Interviewer: The target is coenzyme PQQ synthesis protein D (PqqD) from Cytophagales: MDFTATTRIKLTGSQSSSVLGNETIVLNYEVGNYYELNEIGSFIWSLIQTNGEMTVGDIETKLLDEFDVEQEVCREELTEFLNHLLNEKLIETVE

The starting nanobody, numbered sequentially along its chain, is: EVQLVESGGGVVQPGGSLRLSCAASGFTDDNRNMYWYRQAAGIERELIASINGYGNANYADSVKGRFTISRDNSENTMYLQMNSLRAEDTGLYYCVKPPDRRGRFSVSELVWGQGTLVTVSS

The predicted pose of the binder on its target:
Amino acid sequence: MDFTATTRIKLTGSQSSSVLGNETIVLNYEVGNYYELNEIGSFIWSLIQTNGEMTVGDIETKLLDEFDVEQEVCREELTEFLNHLLNEKLIETVE
Amino acid sequence: EVQLVESGGGVVQPGGSLRLSCAASGFTDDNRNMYWYRQAAGIERELIASINGYGNANYADSVKGRFTISRDNSENTMYLQMNSLRAEDTGLYYCVKPPDRRGRFSVSELVWGQGTLVTVSS
């Protein structure tokens, strides 16, 4: 899926998560699959979890503020990451 | 492909000890985290310990001070030393590892072993 800066994202209602160290483990309990999110993935997950929903543009802004990453690289990596979460039904778009 | 094989489970008395092992094969990235989960009958799987590629460990409160996770990266093997075992530690113990990582922003479906049974009975 191609995202725009105004695309809105929220977590799906059928998962739980726990943090151990710098990573997050997410369980999608409709499917029974477990996932590891690394440090940056955990940061994105916690942003969406805390805010309820966010635009892709707002997520990108928070990433650029928090991590030393170039904007073009951030957009590419964020797009791939969000598509992975979408494919695993861990997030959904709101629009 | 990738495989995780647990061993070392068995029947012990309360207060006893067991050492679990997990052999990982087919993975090319040997610096990834590894995890121990356990599952008692009729209960959700519980994440009890993690260890990163540098040997730094984290524990659930239910096992802290009694269990020690360790790894040998040269053998791609993880261990769980379980001391002061209690009846509530009875369950199926799973070795868990993410597959090889791609990219800086990562989400990875975890790979599970078949589990090794630990029974603590008086």

Designer: All structures and outcomes here are computed predictions, untested by experiment.

Interviewer: What happens with F105N and V107K, both in the binder's CDR3?

Designer: Predicted affinity decreases sharply. F105 originally sits among target I40, I44, L63, C74, E77, L78 and F81, and V107 against target Y35, L37, F81, H84 and L85. The mutant cannot be placed reliably. Polar side chains probably suit these largely hydrophobic sites poorly, though neither mutation can be singled out.

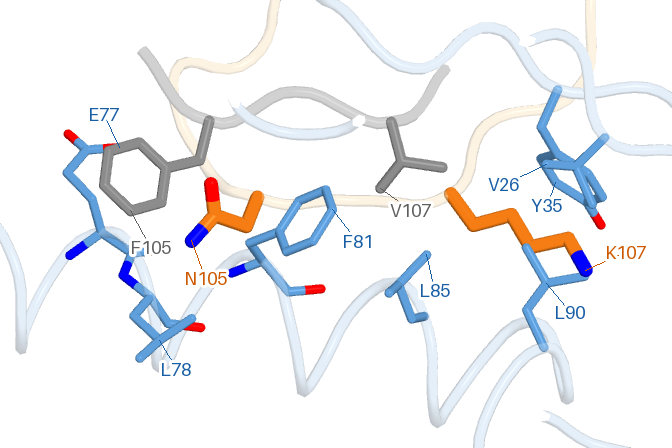
F105N and V107K overlaid on the earlier pose near target Y35, L78, F81 and L85, with old side chains gray, new ones orange and target residues blue. Each close-up shows one of several predicted models, with close polar atoms joined by dashes; the description keeps to bonds found in a majority of the models.

Interviewer: And L110F, further along CDR3?

Designer: Predicted binding is about the same. Phenylalanine keeps leucine's contacts with target I25, Y34, Y35 and E36, including the backbone hydrogen bond to Y34, while binder L47 loses target L20. The ring seems to fit without adding anything, so leucine stays.

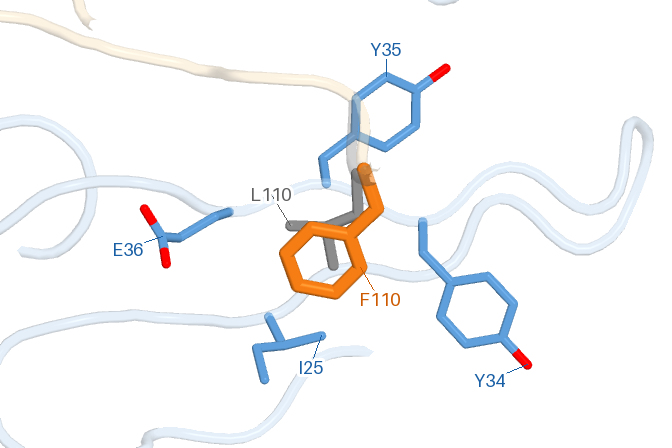
L110F beside target I25, Y34, Y35 and E36.

Interviewer: What about E109L next door?

Designer: This mutant is predicted to bind better. Leucine gives up a hydrogen bond to target N33 but still rests against target N33 and Y35. It also removes a negative charge near target E88, which plausibly relieves repulsion. E109L joins the parent sequence, the design that further mutations build on.

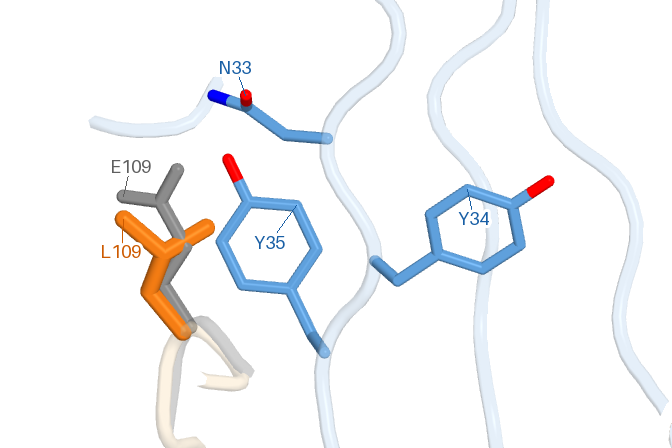
E109L with target N33, Y34 and Y35.

Interviewer: How does S108T in the same loop fare?

Designer: Predicted affinity hardly moves. Both residues hydrogen-bond to target E36 backbone to backbone, which requires no particular side chain. Binder N58 gains a contact with target G21, but the parent sequence keeps serine.

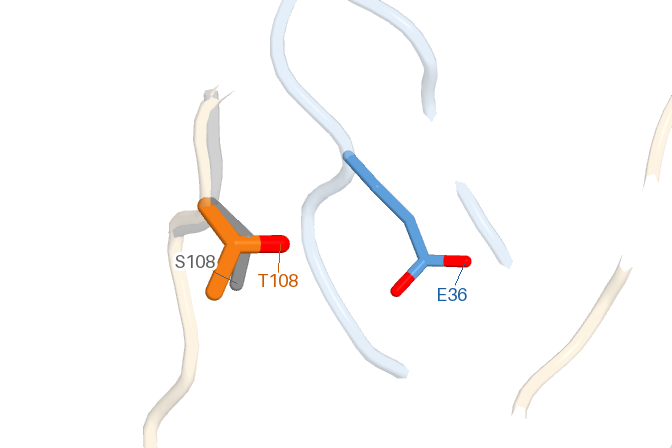
S108T opposite target E36.

Interviewer: And S108K?

Designer: It is a far poorer predicted binder and is dropped. The backbone bond to target E36 survives, and binder S106 even gains packing against target N38, so the contacts don't explain the loss.

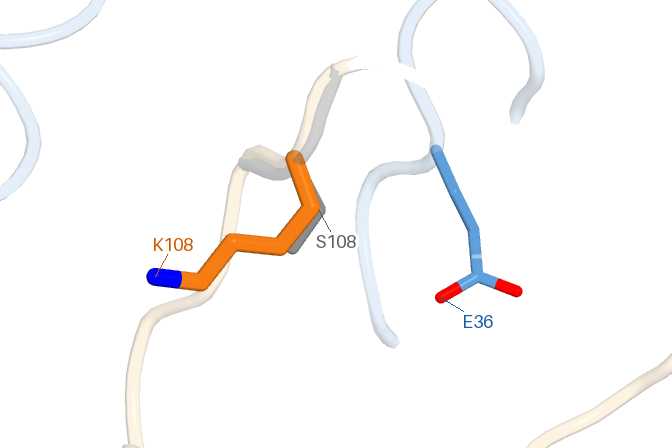
S108K opposite target E36.

Interviewer: What does R104N in CDR3 do?

Designer: It leaves predicted affinity essentially unchanged. This position hydrogen-bonds to target N38 and E77 through its backbone, and asparagine does likewise, suggesting that the side chain contributes little. R104 stays.

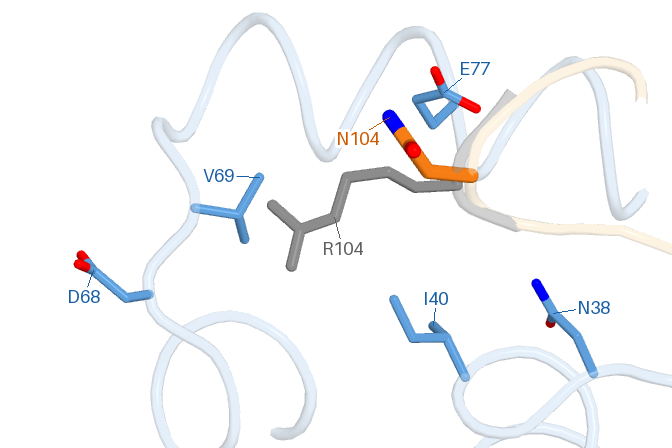
R104N near target N38, V69 and E77.

Interviewer: Suppose D29F in CDR1 is paired with F105M.

Designer: The pair is predicted to bind much worse. In the parent sequence, D29 has no steady target contact, while F105 fills the pocket between the target's helices. The mutant has no dependable pose, and this result alone cannot separate the mutations. Neither is kept.

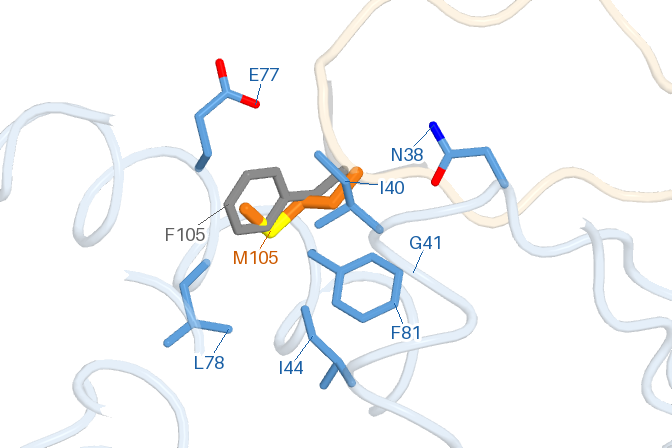
F105M among target I40, I44, L78 and F81.

Interviewer: How about Y35W in the binder's CDR1, with L109V?

Designer: Predicted affinity decreases steeply, and both are discarded. Binder Y35 normally lies against target I25 and E36 and hydrogen-bonds to E36, while L109 touches target N33 and Y35. Tryptophan is bulkier and lacks the hydroxyl, which might matter, but with two mutations and no trustworthy pose the cause remains open.

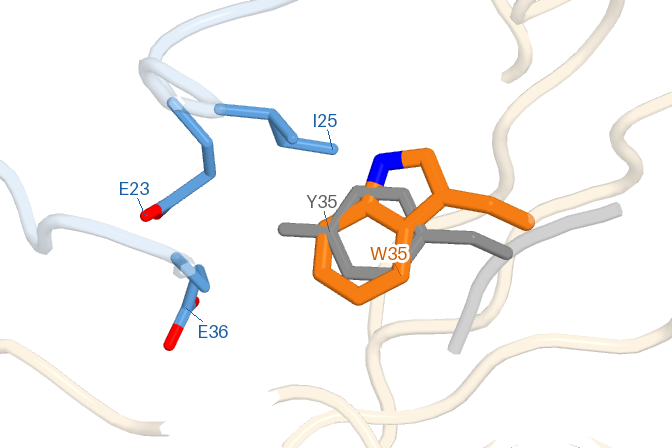
Binder Y35W near target E23, I25 and E36.

Interviewer: Back in CDR3, what comes of L110Y?

Designer: A much poorer predicted binder, with no reliable placement, so leucine remains. Since phenylalanine is tolerated against target I25, Y34, Y35 and E36, the ring is an unlikely culprit. The added hydroxyl may lack room or a hydrogen-bonding partner.

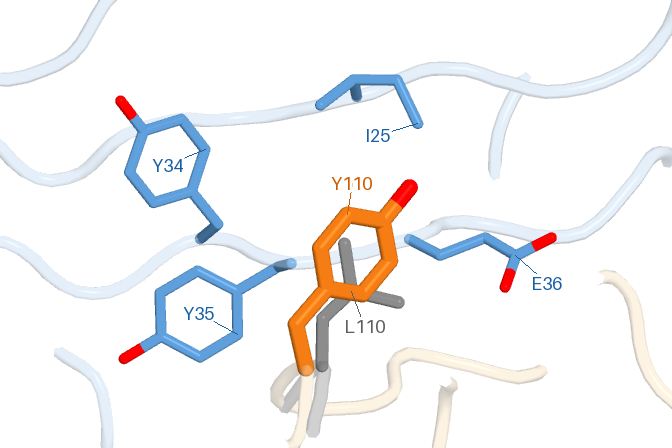
L110Y beside target I25, Y34, Y35 and E36.

Interviewer: And V107Y together with L109V?

Designer: This mutant is predicted to bind worse. Tyrosine reaches target E88 but loses target L37 and the backbone hydrogen bond to H84, and binder S106 loses one bond to target N38. V109 keeps leucine's partners. The large ring may displace the loop, though its effect isn't isolated. The parent sequence stands.

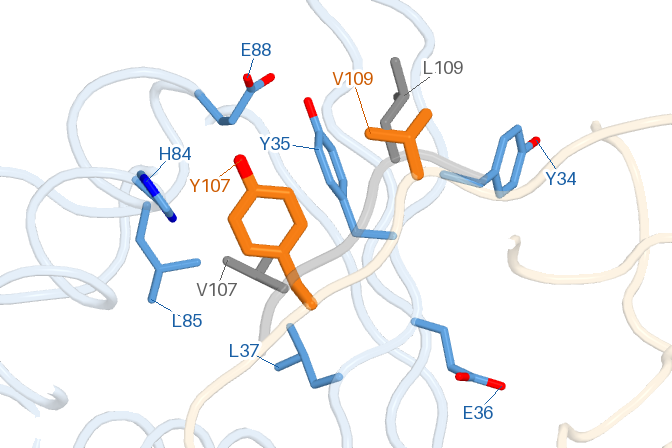
V107Y and L109V near target Y35, L37, H84 and E88.

Interviewer: What about L110A?

Designer: Predicted affinity decreases greatly, and no convincing pose emerges. Alanine could still form the backbone bond to target Y34, but is probably too short to replace leucine's packing across target I25 and Y34 to E36. L110 is retained.

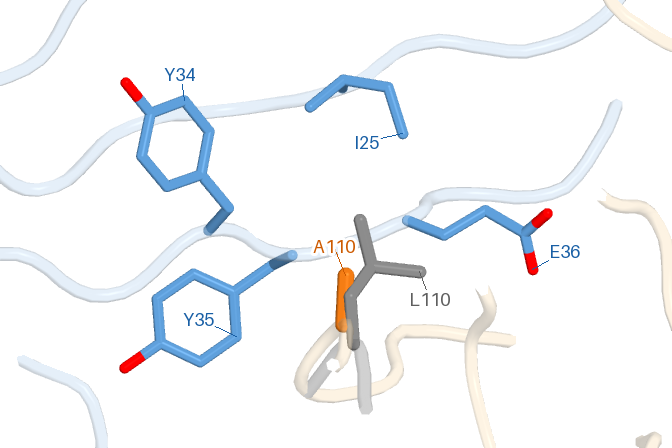
L110A beside target I25, Y34, Y35 and E36.

Interviewer: How do Y59L in CDR2 and V107R do together?

Designer: They make a poorer predicted binder and are set aside. Position 59 only grazes target L20 either way. Arginine gains a salt bridge to target E88 and hydrogen-bonds to H84, but loses valine's contact with L85. The salt bridge may not repay putting a charge on a hydrophobic patch, although Y59L could also contribute.

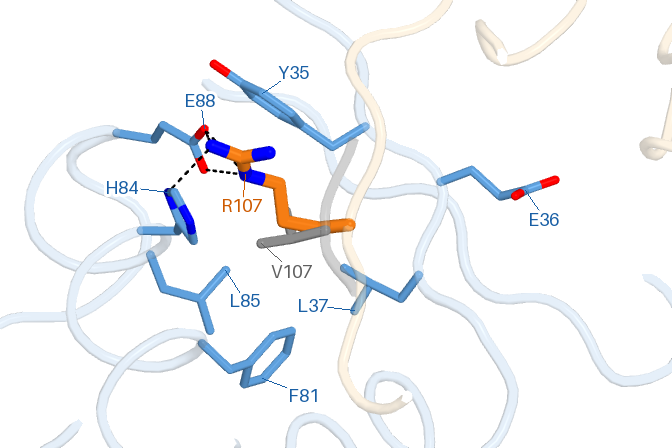
V107R near target F81, H84, L85 and E88.

Interviewer: Staying in CDR2, what does N58Y do?

Designer: Predicted affinity increases, and N58Y enters the parent sequence. Like asparagine, tyrosine leans on target L20, and its ring plausibly covers that leucine better. Other contacts shift too: binder Y35 gains L20 and stops packing against target E36, binder S50 loses L20, and binder L110 loses target I25.

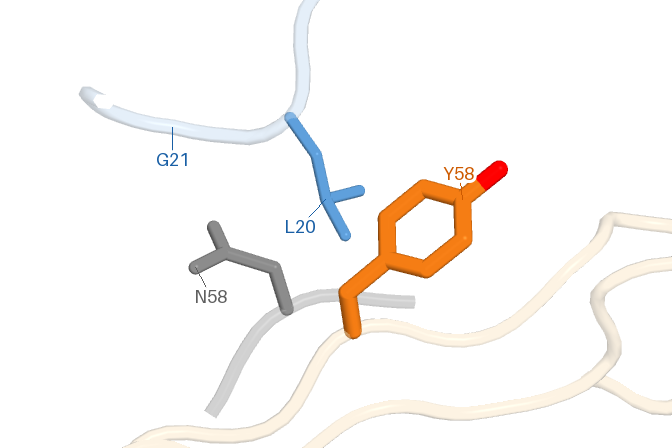
N58Y beside target L20 and G21.

Interviewer: And S50D in CDR2 with L110M?

Designer: That combination is predicted to bind worse and is not kept. Methionine preserves leucine's contacts and regains target I25. D50 brushes target L20, where serine has no steady contact, and binder Y35 loses L20. A charge beside that leucine may be unfavorable, but methionine's share is unknown.

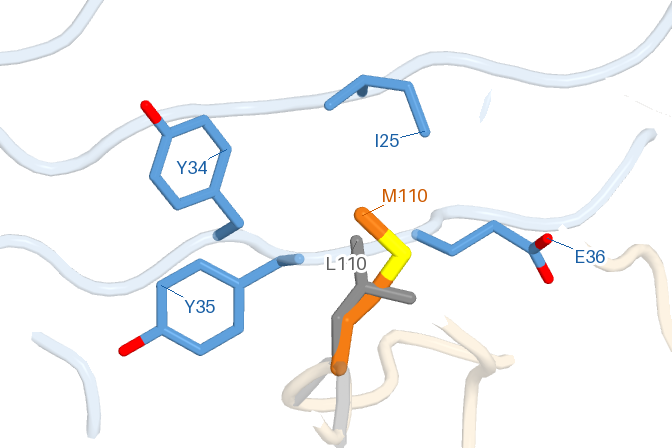
L110M beside target I25, Y34, Y35 and E36.

Interviewer: What does D29F do on its own?

Designer: It is predicted to bind far worse, with no credible pose, so D29 stays. The aspartate has no steady target contact, so the interface offers no explanation; perhaps it supports the shape of CDR1. This mutation could be enough to account for the earlier loss alongside F105M.

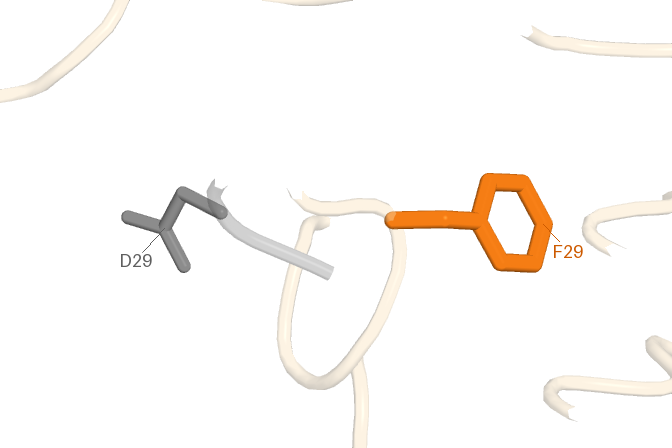
D29F overlaid on the earlier pose, with no target residue close enough to draw.

Interviewer: How about R101S and S106D in CDR3?

Designer: The mutant is a better predicted binder, and both mutations carry forward. Position 101 makes no steady target contact before or after. D106 keeps the backbone bonds to target N38 and packs against it, in place of serine's side-chain hydrogen bond. That packing or the loop's reduced positive charge might help, but neither mutation can claim the credit alone.

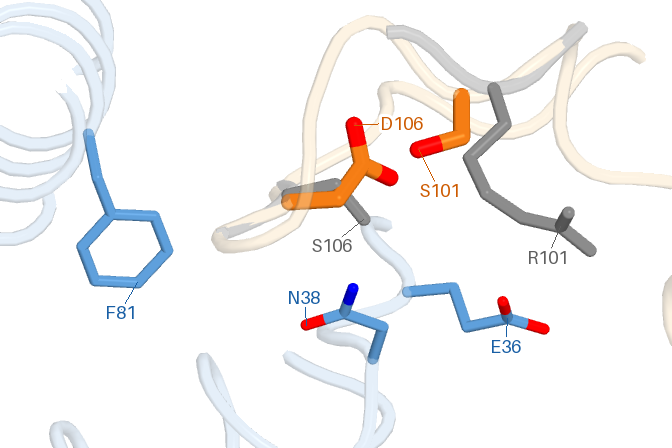
S106D and R101S with target E36, N38 and F81.

Interviewer: And F105M by itself?

Designer: Predicted affinity holds about level. Methionine reaches all of phenylalanine's partners except target C74, while binder R104 trades its backbone bond to target E77 for a salt bridge. The pocket apparently accepts a large hydrophobic side chain without a ring, which further implicates D29F in the earlier pair. The parent sequence keeps F105.

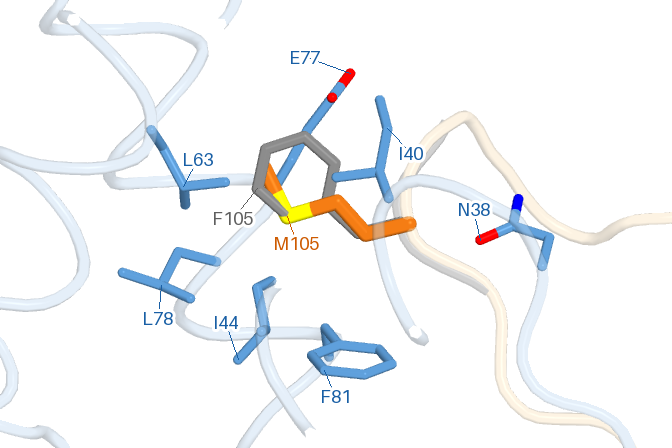
F105M among target I40, I44, L63, L78 and F81.

Interviewer: What happens with G103I and S108R in CDR3?

Designer: Predicted affinity decreases, so neither is adopted. Position 103 still only skims target N38 and E77, and R108 keeps the backbone bond to target E36, but binder R104 loses its bond to E77. Replacing glycine may strain the loop, or a long positive side chain at 108 may be unwelcome, as S108K suggests.

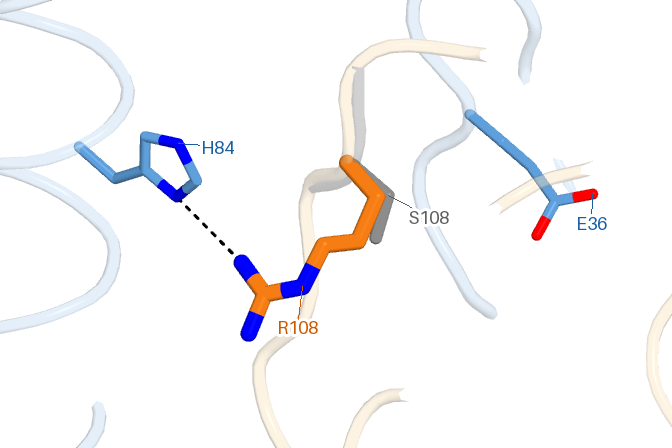
S108R near target E36 and H84.

Interviewer: Which design comes out best overall?

Designer: The one carrying N58Y, R101S, S106D and E109L, which is predicted to bind far better than the start and has a confidently modelled interface: EVQLVESGGGVVQPGGSLRLSCAASGFTDDNRNMYWYRQAAGIERELIASINGYGNAYYADSVKGRFTISRDNSENTMYLQMNSLRAEDTGLYYCVKPPDSRGRFDVSLLVWGQGTLVTVSS

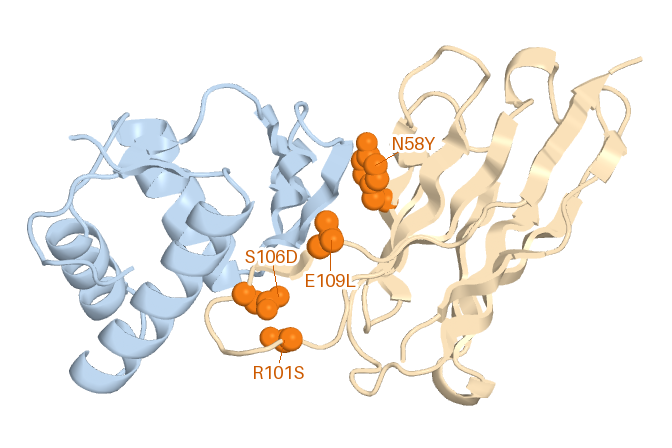
The final complex, with the target pale blue, the binder pale orange and side chains that differ from the start as orange spheres.

Interviewer: So what does this target want from a binder?

Designer: The predictions favor a CDR3 whose backbone, at 106, 108 and 110, pairs with target N38, E36 and Y34, with hydrophobic side chains anchoring it. That means phenylalanine or methionine at 105, compact valine at 107, and leucine or phenylalanine at 110. They favor small serine or threonine at 108, leucine over glutamate at 109 near target E88, and S101 with D106 as a pair.

Outside that loop, they favor tyrosine at 58 against target L20. The modelled interface also retains binder R32 and Y35 bonding to target E36, binder N33 bonding to target E23, and framework Y37, R45 and W112 around target Y34.

The predictions argue against lysine at 108, alanine or tyrosine at 110, and phenylalanine at 29, despite that position's lack of steady contacts. Asparagine at 105, charged or bulky residues at 107, tryptophan at 35 and aspartate at 50 also look unfavorable, though that evidence comes only from paired mutations.